# Replacements in a minibinder against a nucleotidyltransferase

The target was a nucleotidyltransferase family protein from a Lentisphaerota bacterium.

Target sequence: MKDKQQILSLFESNGGLLRRLGVMRIGLFGSVARGDATRDSDVDVLVEFTRAGHTFDNFNRLCDFLEANIGMNYDLITPQSLKPRVRQKVANEVQYAAFAG

Starting binder sequence: DKKDKKKEKKKSKKKKEKKRARMILRRTRKRLKDVIESVRKIFEEFEEEEDEETRKEREWMIKILNEFVLDFLEDFTDDIDVAILDEKAKQ

Structure prediction before any mutation:
Amino acid sequence: MKDKQQILSLFESNGGLLRRLGVMRIGLFGSVARGDATRDSDVDVLVEFTRAGHTFDNFNRLCDFLEANIGMNYDLITPQSLKPRVRQKVANEVQYAAFAG
Amino acid sequence: DKKDKKKEKKKSKKKKEKKRARMILRRTRKRLKDVIESVRKIFEEFEEEEDEETRKEREWMIKILNEFVLDFLEDFTDDIDVAILDEKAKQ
């Protein structure tokens, strides 16, 4: 699954599950968000967990969800994973799914 | 066109390196998940009749272990600089 709108709709349709996993916001950046993704492109996912929900269990469950619905060519990134020099670029590029956070 | 093929070969090599790094990170995460789950099960079986204070200490220890592993994995992802690798591939 490499289409931005399909992936954002997937997140929006699963808002209840994602909220139970502690997800505050989730969005796409990189080639999929820019619209220049190919069949072999990665799906770059940025996730912000609530403080209480930022756990290894929830991180793993979200990875399982992504693997099941998007496939294996994804990267799951948290803000803690971003070095300062790339944060602004990601912030300018990210497109968040619209679900209550 | 030779220029286009050279650019595609360069992008393919960097994409292969990124794919390898992602595979290592995914394997490490899954192994750590299995280890923590095994540790949790051992503690739960071993401590079935313990008092509440001991149970709270066990839960706290498992929580700290999970936080440590998550921090390690997030730092490892930062070192790969996945977003930077994608940006450099466009140059």
């Amino acid at each position: 699954m490499k289409d931005k709108q399909q992936i954002l709709s997937l997140f929006e349709s699963n808002g209840g599950l994602l909220r139970r996993l502690g997800v505050m916001r989730i969005g796409l950046f990189g080639s999929v968000a820019r619209g220049d993704a190919t069949r072999d492109s990665d799906v770059d996912v940025l996730v912000e967990f609530t403080r209480a929900g930022h756990t290894f269990d929830n991180f793993n469950r979200l990875c399982d969800f992504l693997e099941a619905n998007i496939g294996m060519n994804y990267d799951l990134i948290t803000p803690q994973s971003l070095k300062p020099r790339v944060r602004q670029k990601v912030a300018n590029e990210v497109q968040y799914a619209a679900f209550a956070g | 066109d030779k220029k286009d093929k050279k650019k595609e070969k360069k992008k393919s090599k960097k994409k292969k390196e990124k794919k390898r790094a992602r595979m290592i990170l995914r394997r490490t995460r899954k192994r750590l998940k299995d280890v923590i789950e095994s540790v949790r099960k051992i503690f739960e079986e071993f401590e079935e009749e313990e008092d509440e204070e001991t149970r709270k200490e066990r839960e706290w220890m498992i929580k700290i272990l999970n936080e440590f592993v998550l921090d390690f994995l997030e730092d490892f992802t930062d070192d790969i600089d996945v977003a930077i690798l994608d940006e450099k591939a466009k140059q």

All structures and binding outcomes here were computed, not measured.

## Trial 1: L to K at position 25

One would expect this variant to bind more tightly than the baseline, our best design so far, initially the starting sequence. In the binder's first helix, L25 had no steady partner, whereas lysine grazed target D75, L76 and I77. Its positive charge may have suited D75, although contacts also shifted elsewhere: binder N66 gained hydrogen bonds, while R22 and K30 each lost a salt bridge. K25 was carried forward.

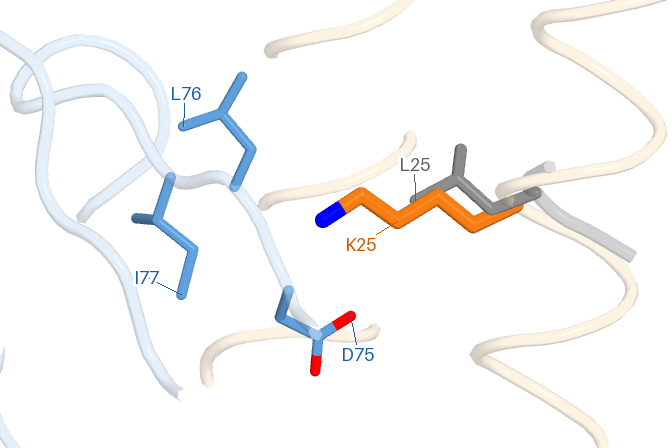
L to K at position 25 beside target D75, L76 and I77, with the old side chain gray, the new orange and the target's residues blue. These views use one predicted model apiece and draw its polar contacts as dashes; some don't hold up in repeat predictions, and the text doesn't count them.

## Trial 2: E to Y at position 74

This variant was predicted to associate less readily than the baseline, and was dropped. In the binder's second helix, E74 had hydrogen-bonded to target H54 and T78. Tyrosine lay against both but bonded only to H54, so the missing bond may explain the loss.

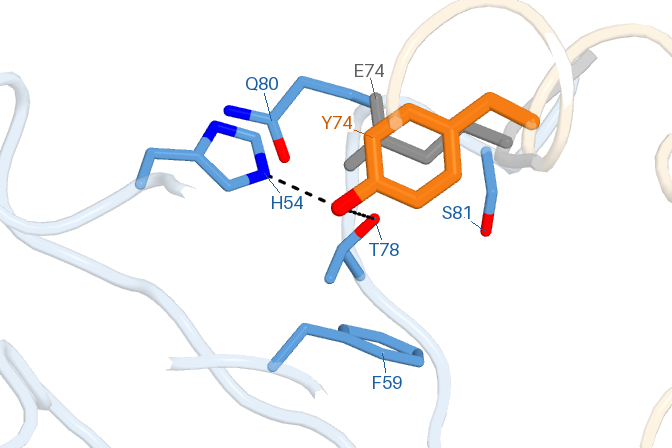
E to Y at position 74, near target H54, T78 and S81.

## Trial 3: E to D at position 74

This replacement was predicted to destabilize the complex greatly, and was rejected. No reliable binding arrangement emerged. Aspartate kept the charge but was one carbon shorter, perhaps too short to bridge target H54 and T78.

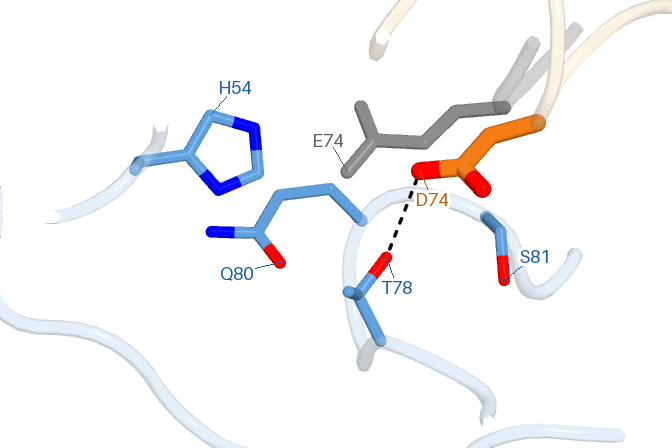
E to D at position 74, with target H54, T78, Q80 and S81.

## Trial 4: L to R at position 70

Here one would expect binding about as tight as the baseline's. Binder L70 had nestled against target H54, T55, F56 and F59. Arginine retained H54 and F56 and hydrogen-bonded to the H54 backbone, possibly offsetting the lost packing. Leucine stayed.

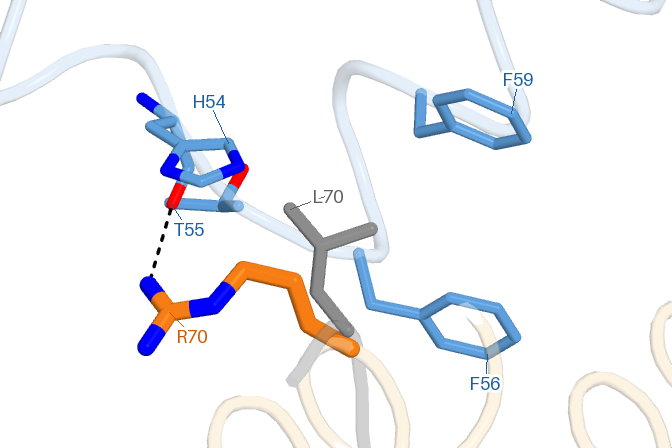
L to R at position 70, among target H54, T55, F56 and F59.

## Trial 5: R to Q at position 26, V to N at 69, L to V at 70

This combination was predicted to associate far less readily, and was discarded. Binder R26 had hydrogen-bonded to the backbone of target M72 and Y74, while V69 and L70 both met target F56. The variant could not be placed reliably, and we could not blame any single replacement.

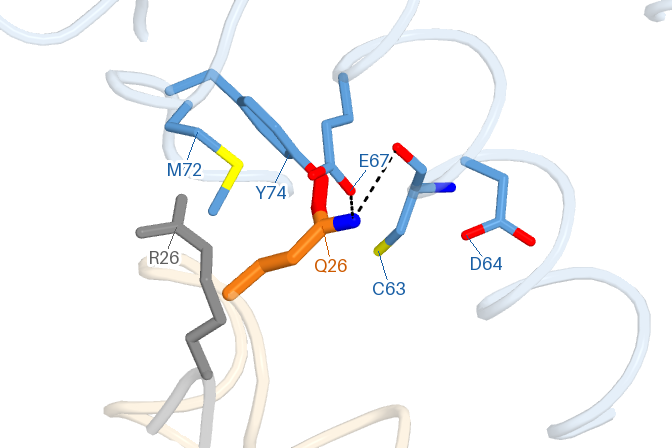
R to Q at position 26, with target E67, M72 and Y74.

## Trial 6: N to L at position 66, E to L at 67, D to E at 78

Together these greatly destabilized the modelled complex, and none was kept. Binder N66 had hydrogen-bonded to target F56 and D57, binder E67 had skimmed target H54, and binder D78 had rested on target S81. Leucine's side chain could not make asparagine's bonds, but with three changes and no trustworthy structure, that explanation remained a guess.

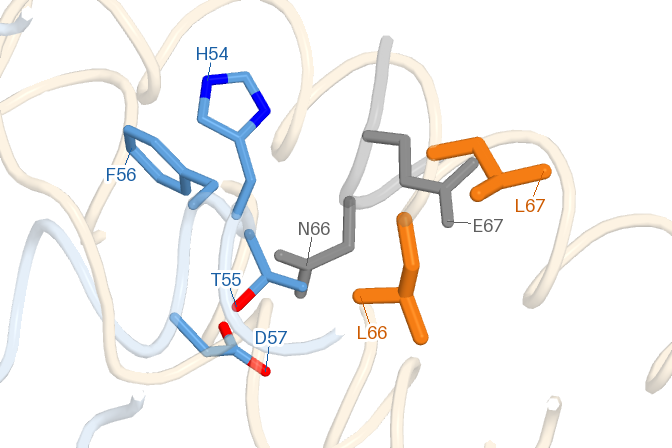
N to L at position 66 and E to L at 67, laid onto the earlier design's pose beside target H54, T55, F56 and D57.

## Trial 7: R to V at position 26

One would expect this variant to bind more weakly, so arginine stayed. Valine made no lasting contact, giving up the backbone hydrogen bonds to target M72 and Y74. That exposed backbone apparently favored a long hydrogen-bond donor.

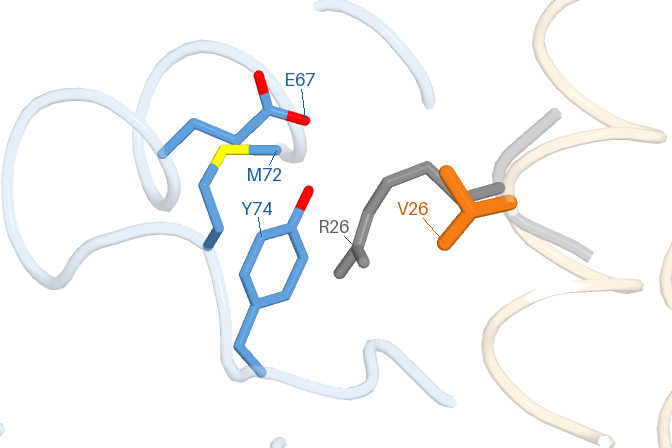
R to V at position 26, with target E67, M72 and Y74.

## Trial 8: K to D at position 88

This variant was predicted to associate about as readily as the baseline, which stood. Neither residue in this binder loop steadily engaged the target, presumably why reversing the charge mattered little.

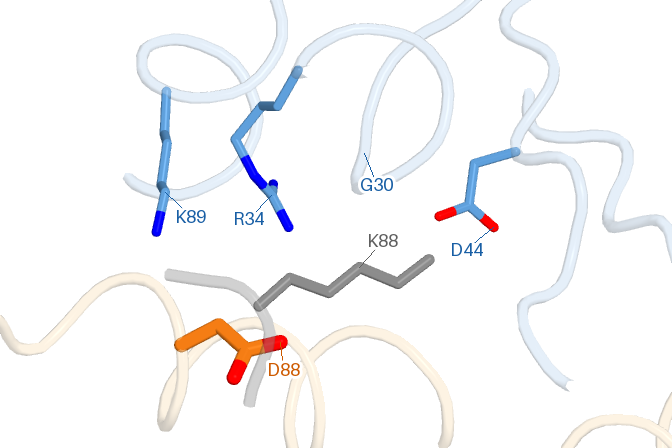
K to D at position 88, with target G30, R34, D44 and K89.

## Trial 9: L to Q at position 70

The replacement left predicted stability essentially unchanged and was not adopted. Glutamine met the same target residues as leucine: H54, T55, F56 and F59. The site seemed to tolerate a polar side chain that still covered it.

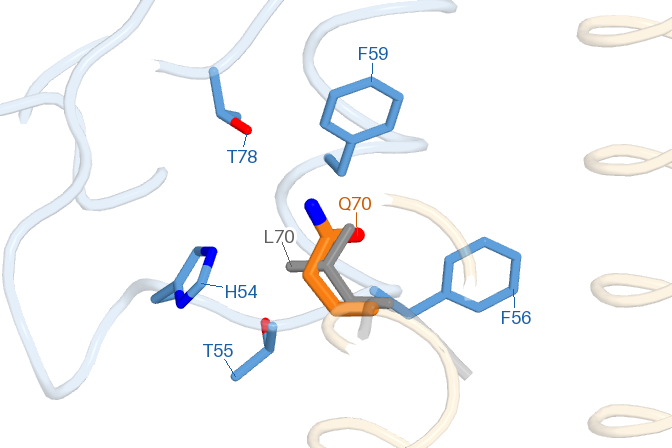
L to Q at position 70, among target H54, T55, F56 and F59.

## Trial 10: E to D at position 67

One would expect about equally tight binding, and the baseline remained. Binder E67 had only brushed target H54, so the shorter aspartate probably had little to lose. Elsewhere, polar contacts were both gained and lost.

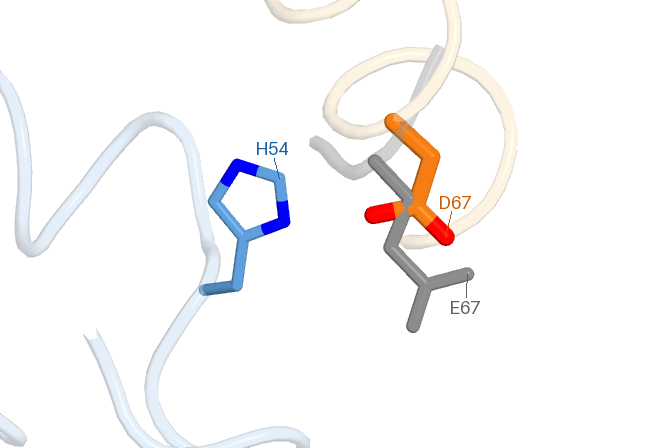
E to D at binder position 67, near target H54.

## Trial 11: L to F at position 73

This variant was predicted to associate more readily, and became the baseline. Both side chains pressed against target F56 and F59, but the larger ring plausibly fitted that aromatic pair better. Binder K25 also gained a hydrogen bond to the backbone of target L76, which may have contributed.

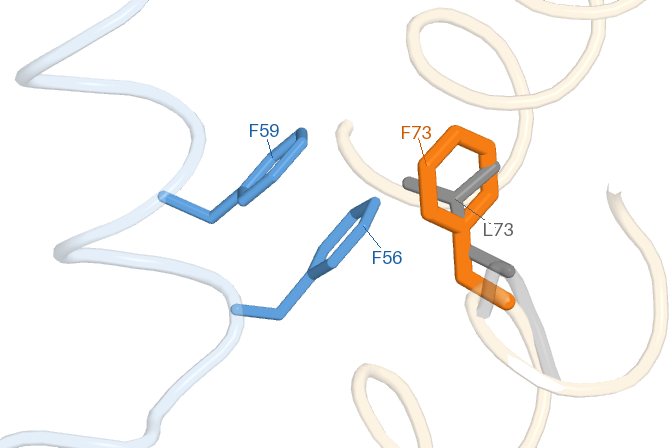
L to F at position 73, beside target F56 and F59.

## Trial 12: I to L at position 36, L to M at 70, D to A at 78

These replacements stabilized the modelled complex, and all three were carried forward. Binder L36 still met target F56, and M70 kept all of leucine's partners. A78 settled against target K83, which aspartate had scarcely reached. Snugger packing was a plausible reason, but no replacement was tested alone.

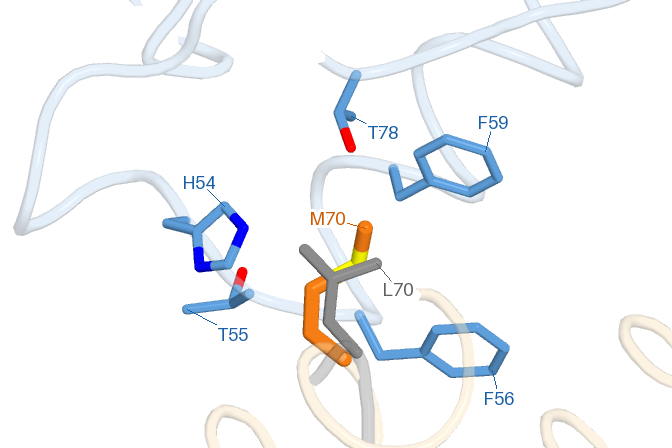
L to M at position 70, among target H54, T55, F56 and F59.

## Trial 13: K to R at position 9

One would expect this variant to bind about as tightly as the baseline, and it was not kept. Early in the binder's first helix, neither side chain had a steady target partner.

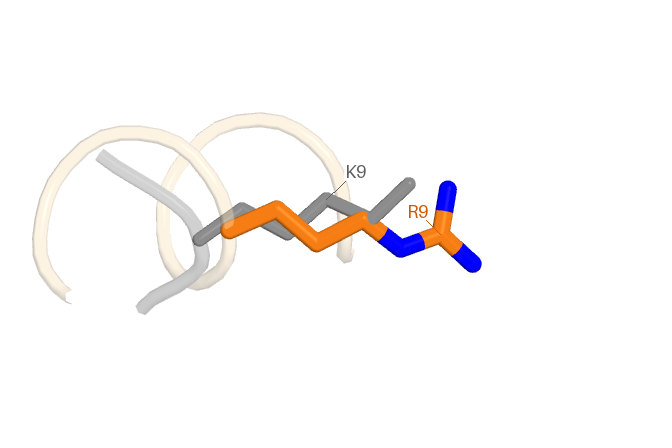
K to R at position 9, with no target residue close enough to draw.

## Trial 14: V to E at position 82

The computed association was about as favorable as before, so valine stayed. Both side chains leaned on target K83 from the binder's second helix. Despite its opposite charge, glutamate formed no salt bridge there, perhaps explaining the lack of gain.

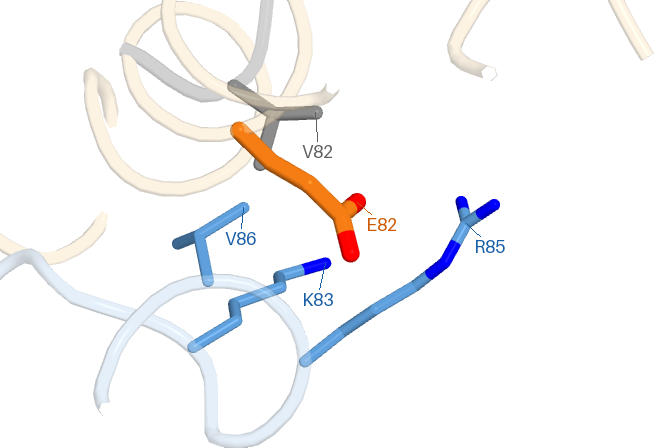
V to E at position 82, near target K83, R85 and V86.

## Trial 15: K to R at position 18

This replacement left the complex's predicted stability about the same and was set aside. It preserved the charge at a first-helix position where neither residue consistently touched the target.

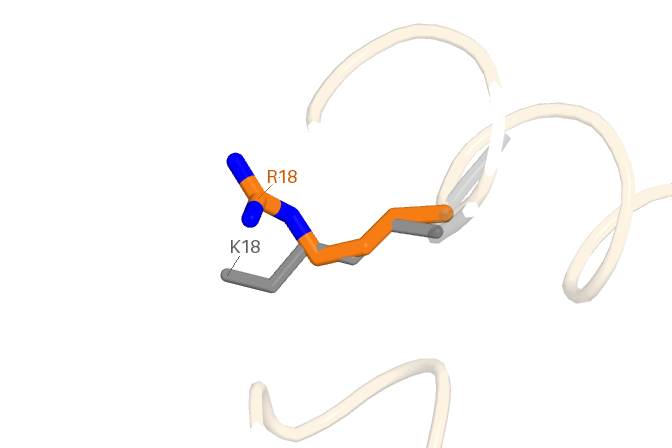
K to R at position 18, with no target residue near enough to show.

## Trial 16: D to R at position 81

One would expect roughly unchanged binding, and aspartate stayed. Yet binder D81 had touched target I77 and hydrogen-bonded to target S81, and arginine lost both. The contacts did not clearly explain this tolerance.

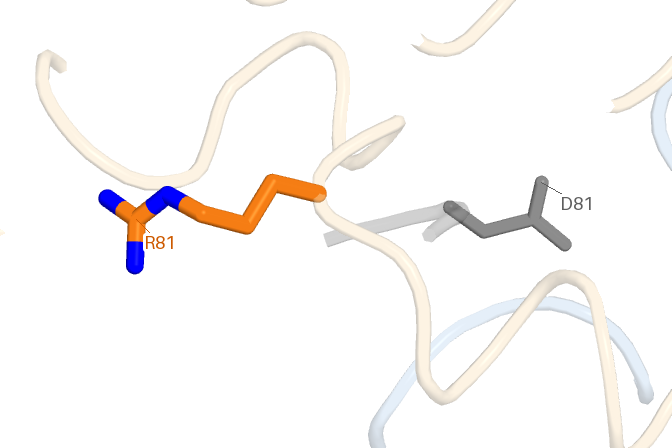
D to R at position 81, with the old binder laid onto the new pose and no target residue close enough to draw.

## Trial 17: E to Y at position 74

On the newer baseline, this variant was predicted to associate far less readily, and was rejected. Tyrosine lay against target H54, T78, Q80 and S81 but again lacked the T78 hydrogen bond. Binder A78 and V82 also lost target K83, which may have deepened the penalty.

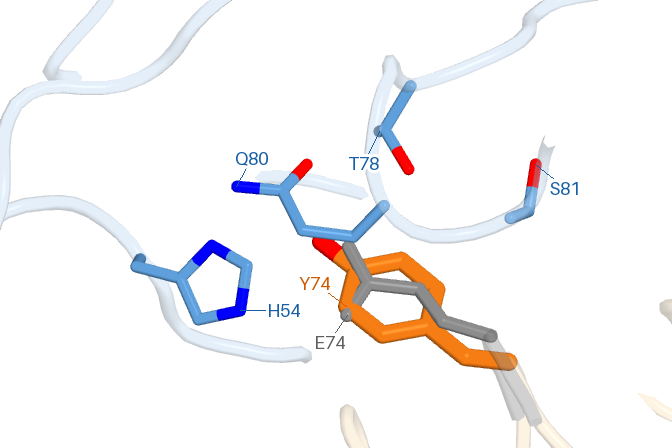
E to Y at position 74, with target H54, T78, Q80 and S81.

## What this target wanted from a binder

The best design came from trial 12 and was predicted to bind far more tightly than the start. It carried K25, L36, M70, F73 and A78.

Final binder sequence: DKKDKKKEKKKSKKKKEKKRARMIKRRTRKRLKDVLESVRKIFEEFEEEEDEETRKEREWMIKILNEFVMDFFEDFTADIDVAILDEKAKQ

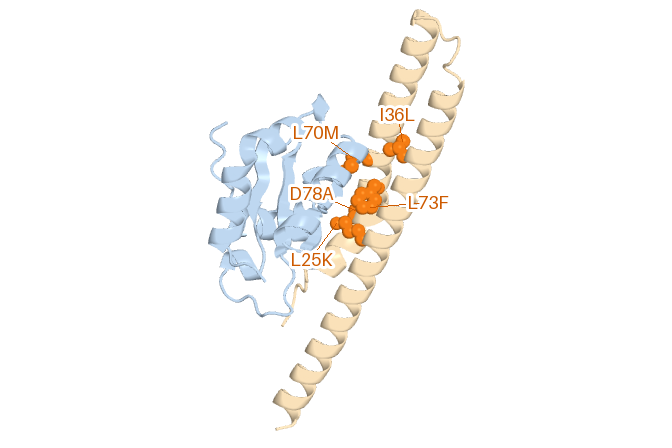
The final complex, with the target pale blue, the binder pale orange and side chains that differ from the start as orange spheres.

The predictions favored a hydrophobic cover over target F56, supplied by binder L32, L36, V69, M70 and F73, with the last two also reaching F59. Position 73 preferred an aromatic ring to leucine, while position 70 tolerated long polar side chains.

Around that core, they favored long, basic residues on the first helix. Binder K15, R22, R26, R29 and R40 paired with target acids, and K25 and R26 hydrogen-bonded to target backbone. On the second helix, N66 bonded to target F56 and D57, and E74 bridged target H54 and T78.

The predictions argued against aspartate or tyrosine at 74, valine at 26, and the two combinations that disturbed R26 or N66 along with other positions. The replacements tried alone at 9, 18, 67, 81, 82 and 88 offered no predicted gain.